# Side-chain replacements in a minibinder against a mycobacterial oxidoreductase

The target was a deazaflavin-dependent oxidoreductase of the nitroreductase family, from *Mycolicibacterium*.

Target sequence: MPAIAAVQTAVGRKTGAECSTPVNWFPGADGSWLIVASAAGAQKNPAWYYNLAANPDKVWIETADGKVAVTAEQLHGEQRDEAWGRITAASSLFARYQQKTDRDLPIVRLVRRAG

Starting binder sequence: NSNGKETEEQQKLGEDDSGAEELISIGKAALAGKAKSKSLIRIIEVILQFIRRFDVDADPELKKTFEQLEAKLARLKQ

Folding the sequences together gives this model.
């Protein structure tokens, strides 16, 4: 049940530069990947969250099996709540990060792009 | 019109910090991987660069994870 290792890469809207960050990921629906914009419980979302929002189809996730082009989408409502329940059941780390801040930590689903 | 920003590739790591506990968790998952692959090498290299932002000697579990990752990286690159 250990966390699963990946590097996500996003493209900065203003610069066009790639930015890579190590993340835990969790299984999503239909073989997608879930990542959490925790920023260690900071009051603001991490910069990569805004880059994914601006360029949701310029994202990659790299796992031990390879680098995959993905589209990013934020989960809301019941989908977000269900995913949060599974993530915190698998890792207490994110529950502790949530306790540090009033913002709801965004959960982003990464869906494999065709091609 | 090419994207001239590609010339800055050496500074590709995000500015956002992961917490030490998160890096330990990610690092342990990378240590469990048994396949030799370019992607695993890349993942470990990125994790190590983020860990180096901390005072590693002040956190025994982070230090252990750091040392294990360095050893694995050396083996994967041989």

Every structure and binding outcome described here came from computation, not from experimental measurement.

## Candidate 1: L23E

Predicted affinity was essentially unaltered by L23E, and the starting design remained the baseline. Leu23, in the binder's second helix, only grazed target Pro22, and glutamate found no lasting partner. Backbone hydrogen bonds from binder Lys12 and Gly14 to target Ser20 disappeared, perhaps offset by new bonds from binder Glu9 to the backbone of target Arg13 and Lys14.

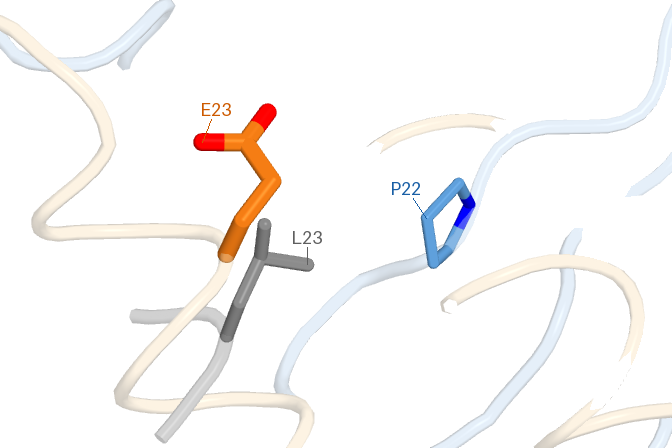
L23E beside target Pro22, with the old side chain in gray, the new one in orange and the target in blue. The close-ups each come from a single predicted structure, whose polar contacts are dashed; the description keeps to bonds found in a majority of the models.

## Candidate 2: R42Q

R42Q was modelled as roughly affinity-neutral and was not kept. Arg42, in the binder's third helix, formed a hydrogen bond with target Ser20 and a salt bridge with target Glu62. Glutamine preserved only the packing against Glu62, suggesting that those polar interactions added little.

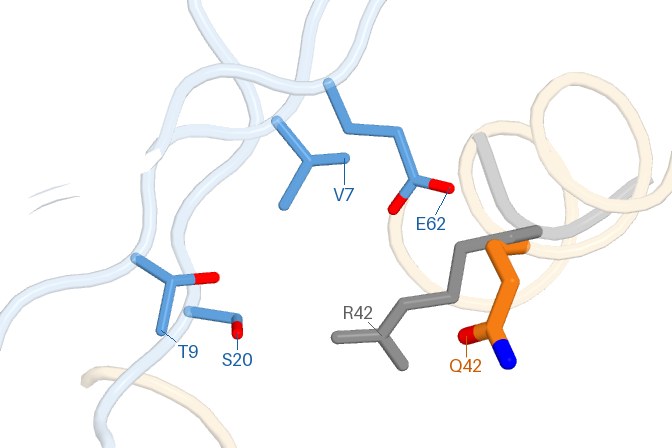
R42Q with target Val7, Thr9, Ser20 and Glu62.

## Candidate 3: I43F

The binder bearing I43F was predicted to engage the target less tightly than the baseline and was set aside. Ile43, in the binder's third helix, rested against target Val7 and Thr63, whereas phenylalanine lay across Ala5, Ala6 and Val7. Binder Ala29 and Ser37 also lost contacts, so the larger ring may have disturbed the surrounding fit.

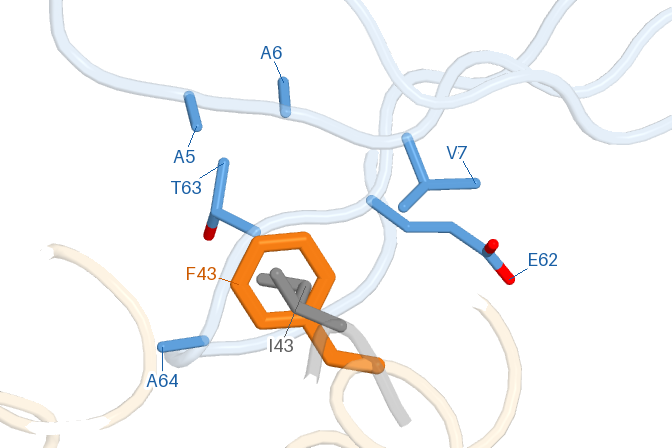
I43F with target Ala5 to Val7 and Glu62 to Ala64.

## Candidate 4: I43R

Relative to the baseline, I43R lowered predicted affinity sharply and was discarded. The variant could not be placed reliably on the target, leaving its contacts unknown. A long, charged side chain was probably ill suited to the space that isoleucine filled beside target Val7 and Thr63.

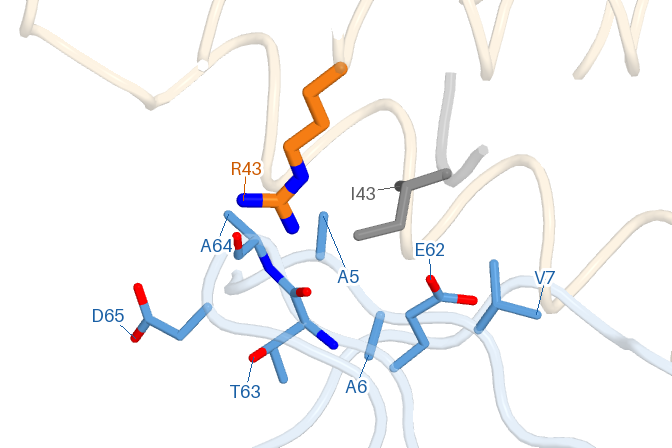
I43R laid onto the baseline pose, with target Ala5 to Val7 and Glu62 to Asp65.

## Candidate 5: S39N

Computed affinity was about the same with S39N, so the baseline stood. Ser39, in the binder's third helix, hydrogen-bonded to target Glu62 and touched both Glu62 and Ala64. Asparagine left Glu62 and bonded to the Ala64 backbone, apparently an even exchange.

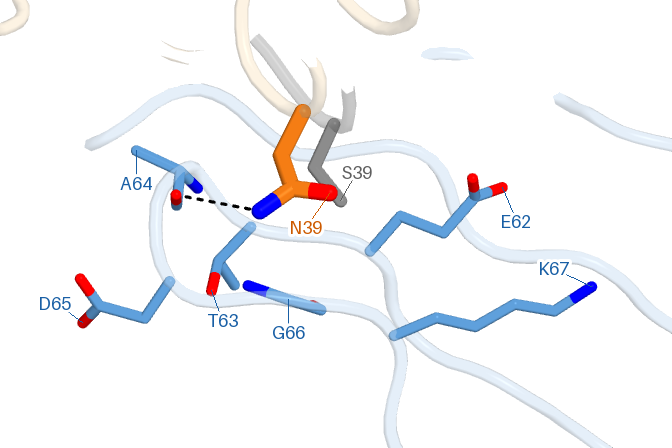
S39N with target Glu62 to Lys67.

## Candidate 6: E22A

E22A was close to neutral for predicted affinity and was not adopted. Glu22, in the binder's second helix, leaned on target Leu93. Alanine instead met target Tyr97 and hydrogen-bonded to it through the binder backbone, which may have compensated for the shorter side chain.

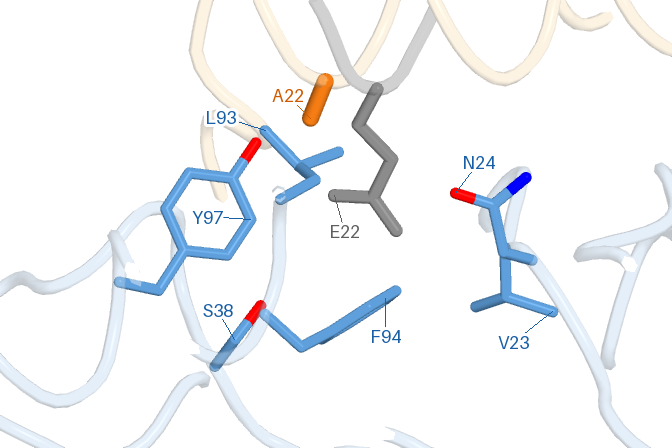
E22A among target residues including Leu93, Phe94 and Tyr97.

## Candidate 7: I43L

With I43L, the binder was expected to hold the target less tightly, so it kept Ile43. Leucine shifted the packing from target Val7 and Thr63 to Ala5 and Ala6, and binder Ser39 lost its hold on target Glu62. Because leucine and isoleucine are equally large and both hydrophobic, the position appeared to favor isoleucine's particular shape, branched close to the backbone.

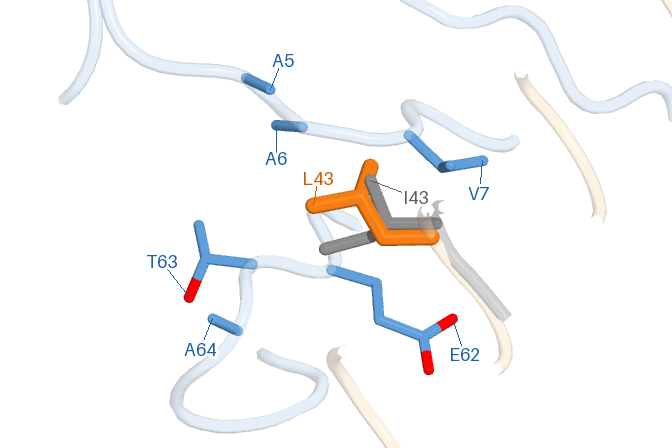
I43L with target Ala5 to Val7 and Glu62 to Ala64.

## Candidate 8: R42K

R42K left predicted affinity near baseline and was not carried forward. Lysine retained the positive charge and the packing against target Glu62, but formed neither the salt bridge nor the hydrogen bond to target Ser20. As with glutamine, those bonds seemed dispensable.

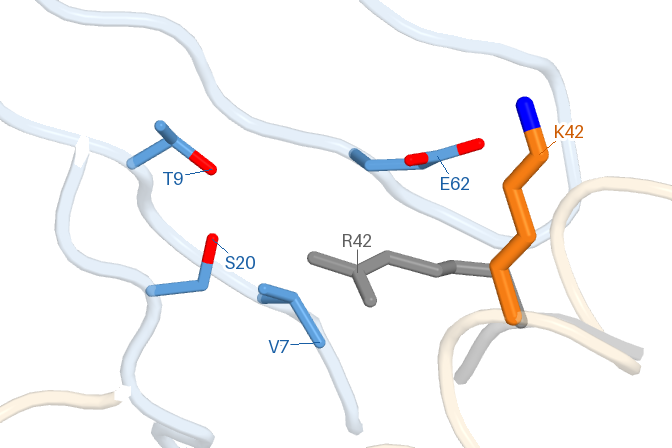
R42K with target Val7, Thr9, Ser20 and Glu62.

## Candidate 9: F50R

Modelled affinity was little changed by F50R, and the baseline stayed. Phe50, in the binder's third helix, covered target Thr21 and Pro22. Arginine reached both and added hydrogen bonds to Thr21 and the target's Ser20 backbone. However, the binder shifted and its Lys12, Gly14 and Asp16 lost hydrogen bonds, possibly cancelling the gain.

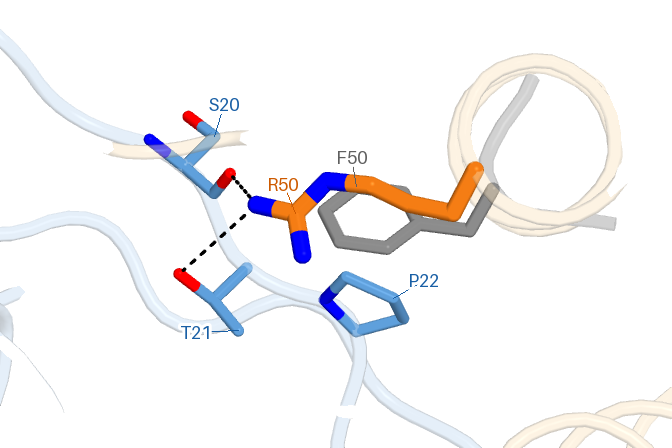
F50R with target Ser20, Thr21 and Pro22.

## Candidate 10: A30R

A30R was predicted to be an affinity-reducing replacement and was dropped. Ala30, in the binder's second helix, only brushed target Ala5, while arginine packed against it. No contact was lost, so the contacts did not explain the decline.

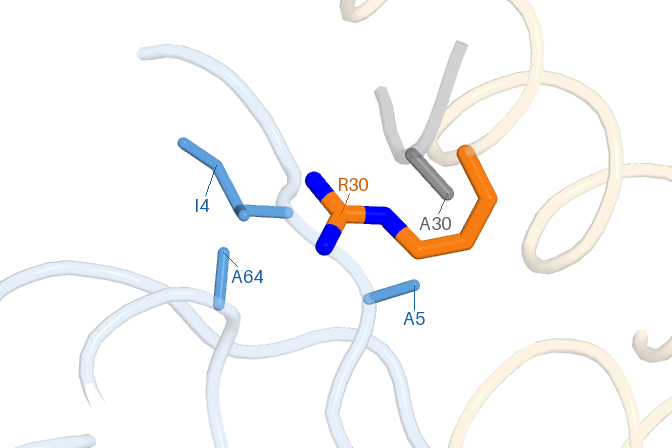
A30R with target Ile4, Ala5 and Ala64.

## Candidate 11: G19D

The binder bearing G19D was predicted to engage the target more tightly and became the new baseline. Gly19, in the loop between the binder's first two helices, scarcely reached target Ala40. Aspartate packed against target Ala40 and Tyr97 and hydrogen-bonded to the tyrosine, whose hydroxyl is a natural partner for a carboxylate. This plausibly anchored the loop, which also rearranged: binder Asp17 took over from Asp16 in touching target Pro46 and bonding to the Ala47 backbone.

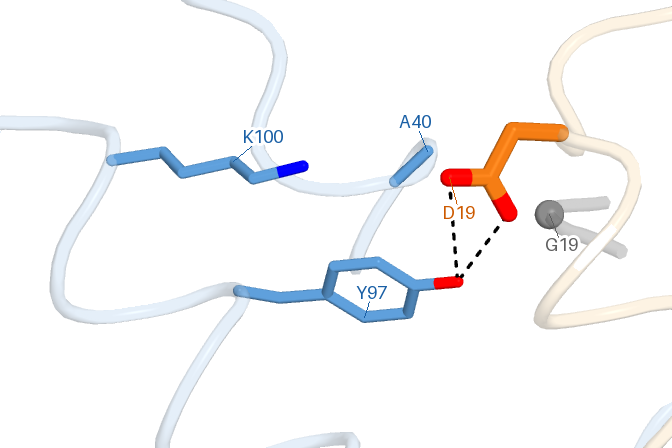
G19D with target Ala40, Tyr97 and Lys100.

## Candidate 12: F50I

Against the G19D baseline, F50I lowered computed affinity and was not kept. Isoleucine held target Pro22 but lost Thr21, although binder Glu22 gained contact with target Leu93. Phenylalanine and the tolerated arginine had each spanned Thr21 and Pro22, suggesting that reach mattered more than aromaticity.

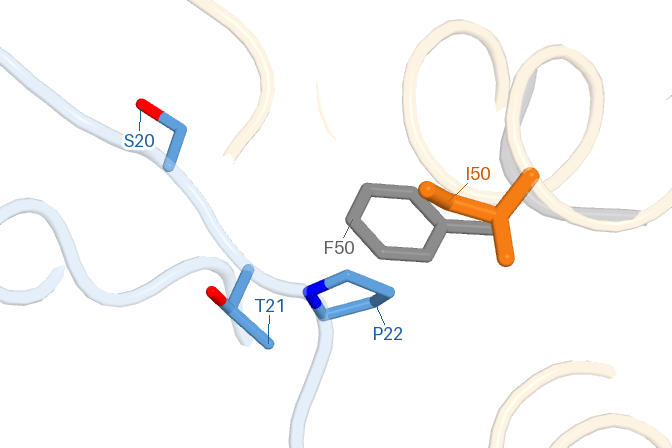
F50I with target Ser20, Thr21 and Pro22.

## Candidate 13: S18Y

Predicted affinity was effectively unaltered by S18Y, leaving the baseline in place. Ser18, in the binder's loop, lay just within reach of target Ala40. Tyrosine packed against target Pro22 and hydrogen-bonded to its backbone and to Thr21. Meanwhile, binder Asp16 replaced Asp17 at target Pro46 and Ala47, a rearrangement that may have offset the added contacts.

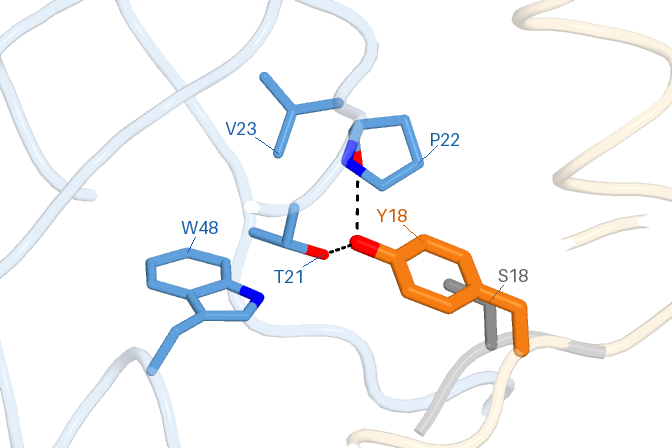
S18Y with target Thr21, Pro22, Val23 and Trp48.

## Candidate 14: K12E

K12E was modelled as affinity-enhancing and joined G19D in the baseline. Lys12, in the binder's first helix, had made only a backbone-to-backbone hydrogen bond with target Ser20. Glutamate nestled against target Gly12, Lys14 and Thr15, bonding to the backbone of Arg13, Lys14 and Thr15 and to the Thr15 side chain. Its own backbone bonded to target Asn51.

Consecutive backbone NH groups can cradle a carboxylate, which probably explained this target loop's preference for glutamate over lysine. Binder Glu9 and Leu13 also gained contacts, while Gly14, Glu15 and Glu22 gave some up.

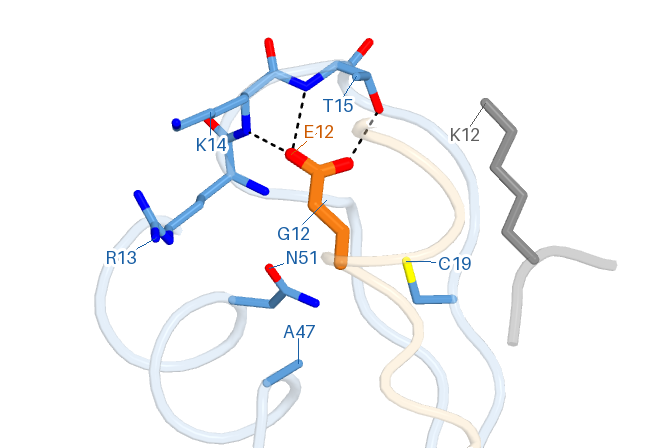
K12E with the old binder laid onto the new pose, showing target Gly12 to Thr15, Cys19, Ala47 and Asn51.

## Candidate 15: D19N

The D19N binder was expected to engage the target less tightly than the baseline, so Asp19 stayed. Asparagine at this loop position still touched target Ala40 but lost both the packing and the hydrogen bond with Tyr97. Binder Glu9 and Leu13 lost contacts too, although Asp17 gained some. Since asparagine and aspartate are similar in size, the carboxylate itself appeared to matter.

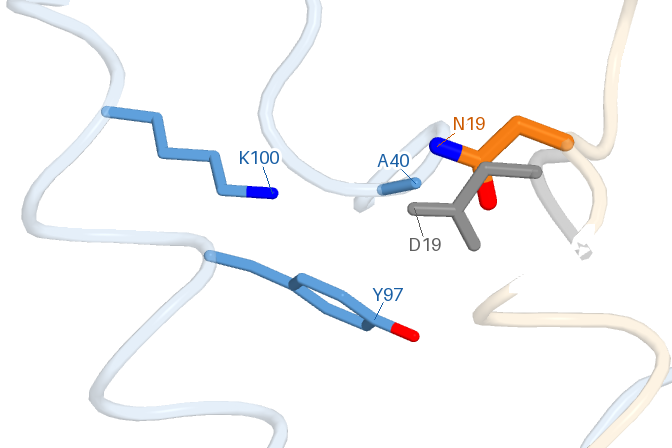
D19N with target Ala40, Tyr97 and Lys100.

## Candidate 16: D17P

Compared with the baseline, D17P lowered predicted affinity and was set aside. Asp17, in the binder's loop, touched target Pro46 and hydrogen-bonded to the Ala47 backbone, whereas proline made no stable contact. Binder Glu9 and Glu12 also lost some packing as backbone bonds to target Ser20 returned. Proline's rigid ring may have reshaped the loop as well as removing a hydrogen-bond acceptor.

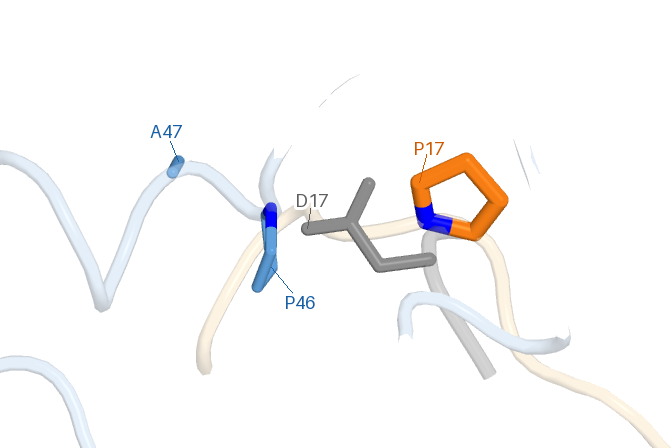
D17P with target Pro46 and Ala47.

## Candidate 17: F50I

Predicted affinity was compromised by F50I on the baseline carrying K12E and G19D, so the binder kept Phe50. Isoleucine again reached target Pro22 without Thr21. Binder Val46 also lost Thr21, and binder Glu9 left target Thr15 and Ala17. The repeated result supported the case for a longer side chain here.

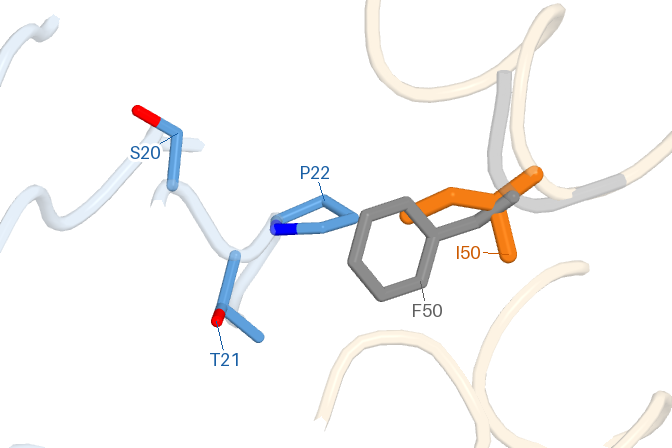
F50I beside target Ser20, Thr21 and Pro22.

## The final design

The best design combined K12E and G19D. Its interface was modelled with confidence, and its predicted binding was far better than that of the starting design.

Final binder sequence: NSNGKETEEQQELGEDDSDAEELISIGKAALAGKAKSKSLIRIIEVILQFIRRFDVDADPELKKTFEQLEAKLARLKQ

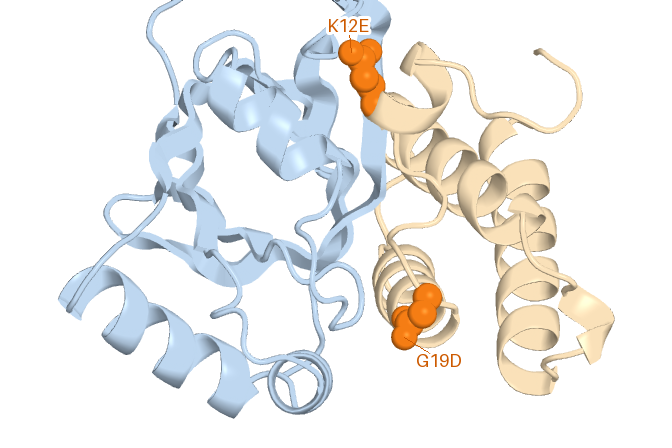
The final complex, with the target in pale blue, the binder in pale orange and the K12E and G19D side chains as orange spheres.

## What the predictions favored

The predictions favored two acidic anchors on the binder: glutamate at position 12 for the target's Arg13 to Thr15 loop, and aspartate at position 19 for target Tyr97. Between them, binder Asp17 held the target's Ala47 backbone.

Hydrophobic packing was best served by isoleucine at binder position 43, against target Val7 and Thr63, and by a side chain at position 50 long enough to span target Thr21 and Pro22. Binder Ile26, Ala29 and Val46 extended this surface but were never varied. Binder positions 18, 22, 23, 39 and 42 tolerated the replacements tried, without predicted gain.

The predictions argued against phenylalanine, leucine and especially arginine at binder position 43, as well as isoleucine at 50, arginine at 30, asparagine at 19 and proline at 17.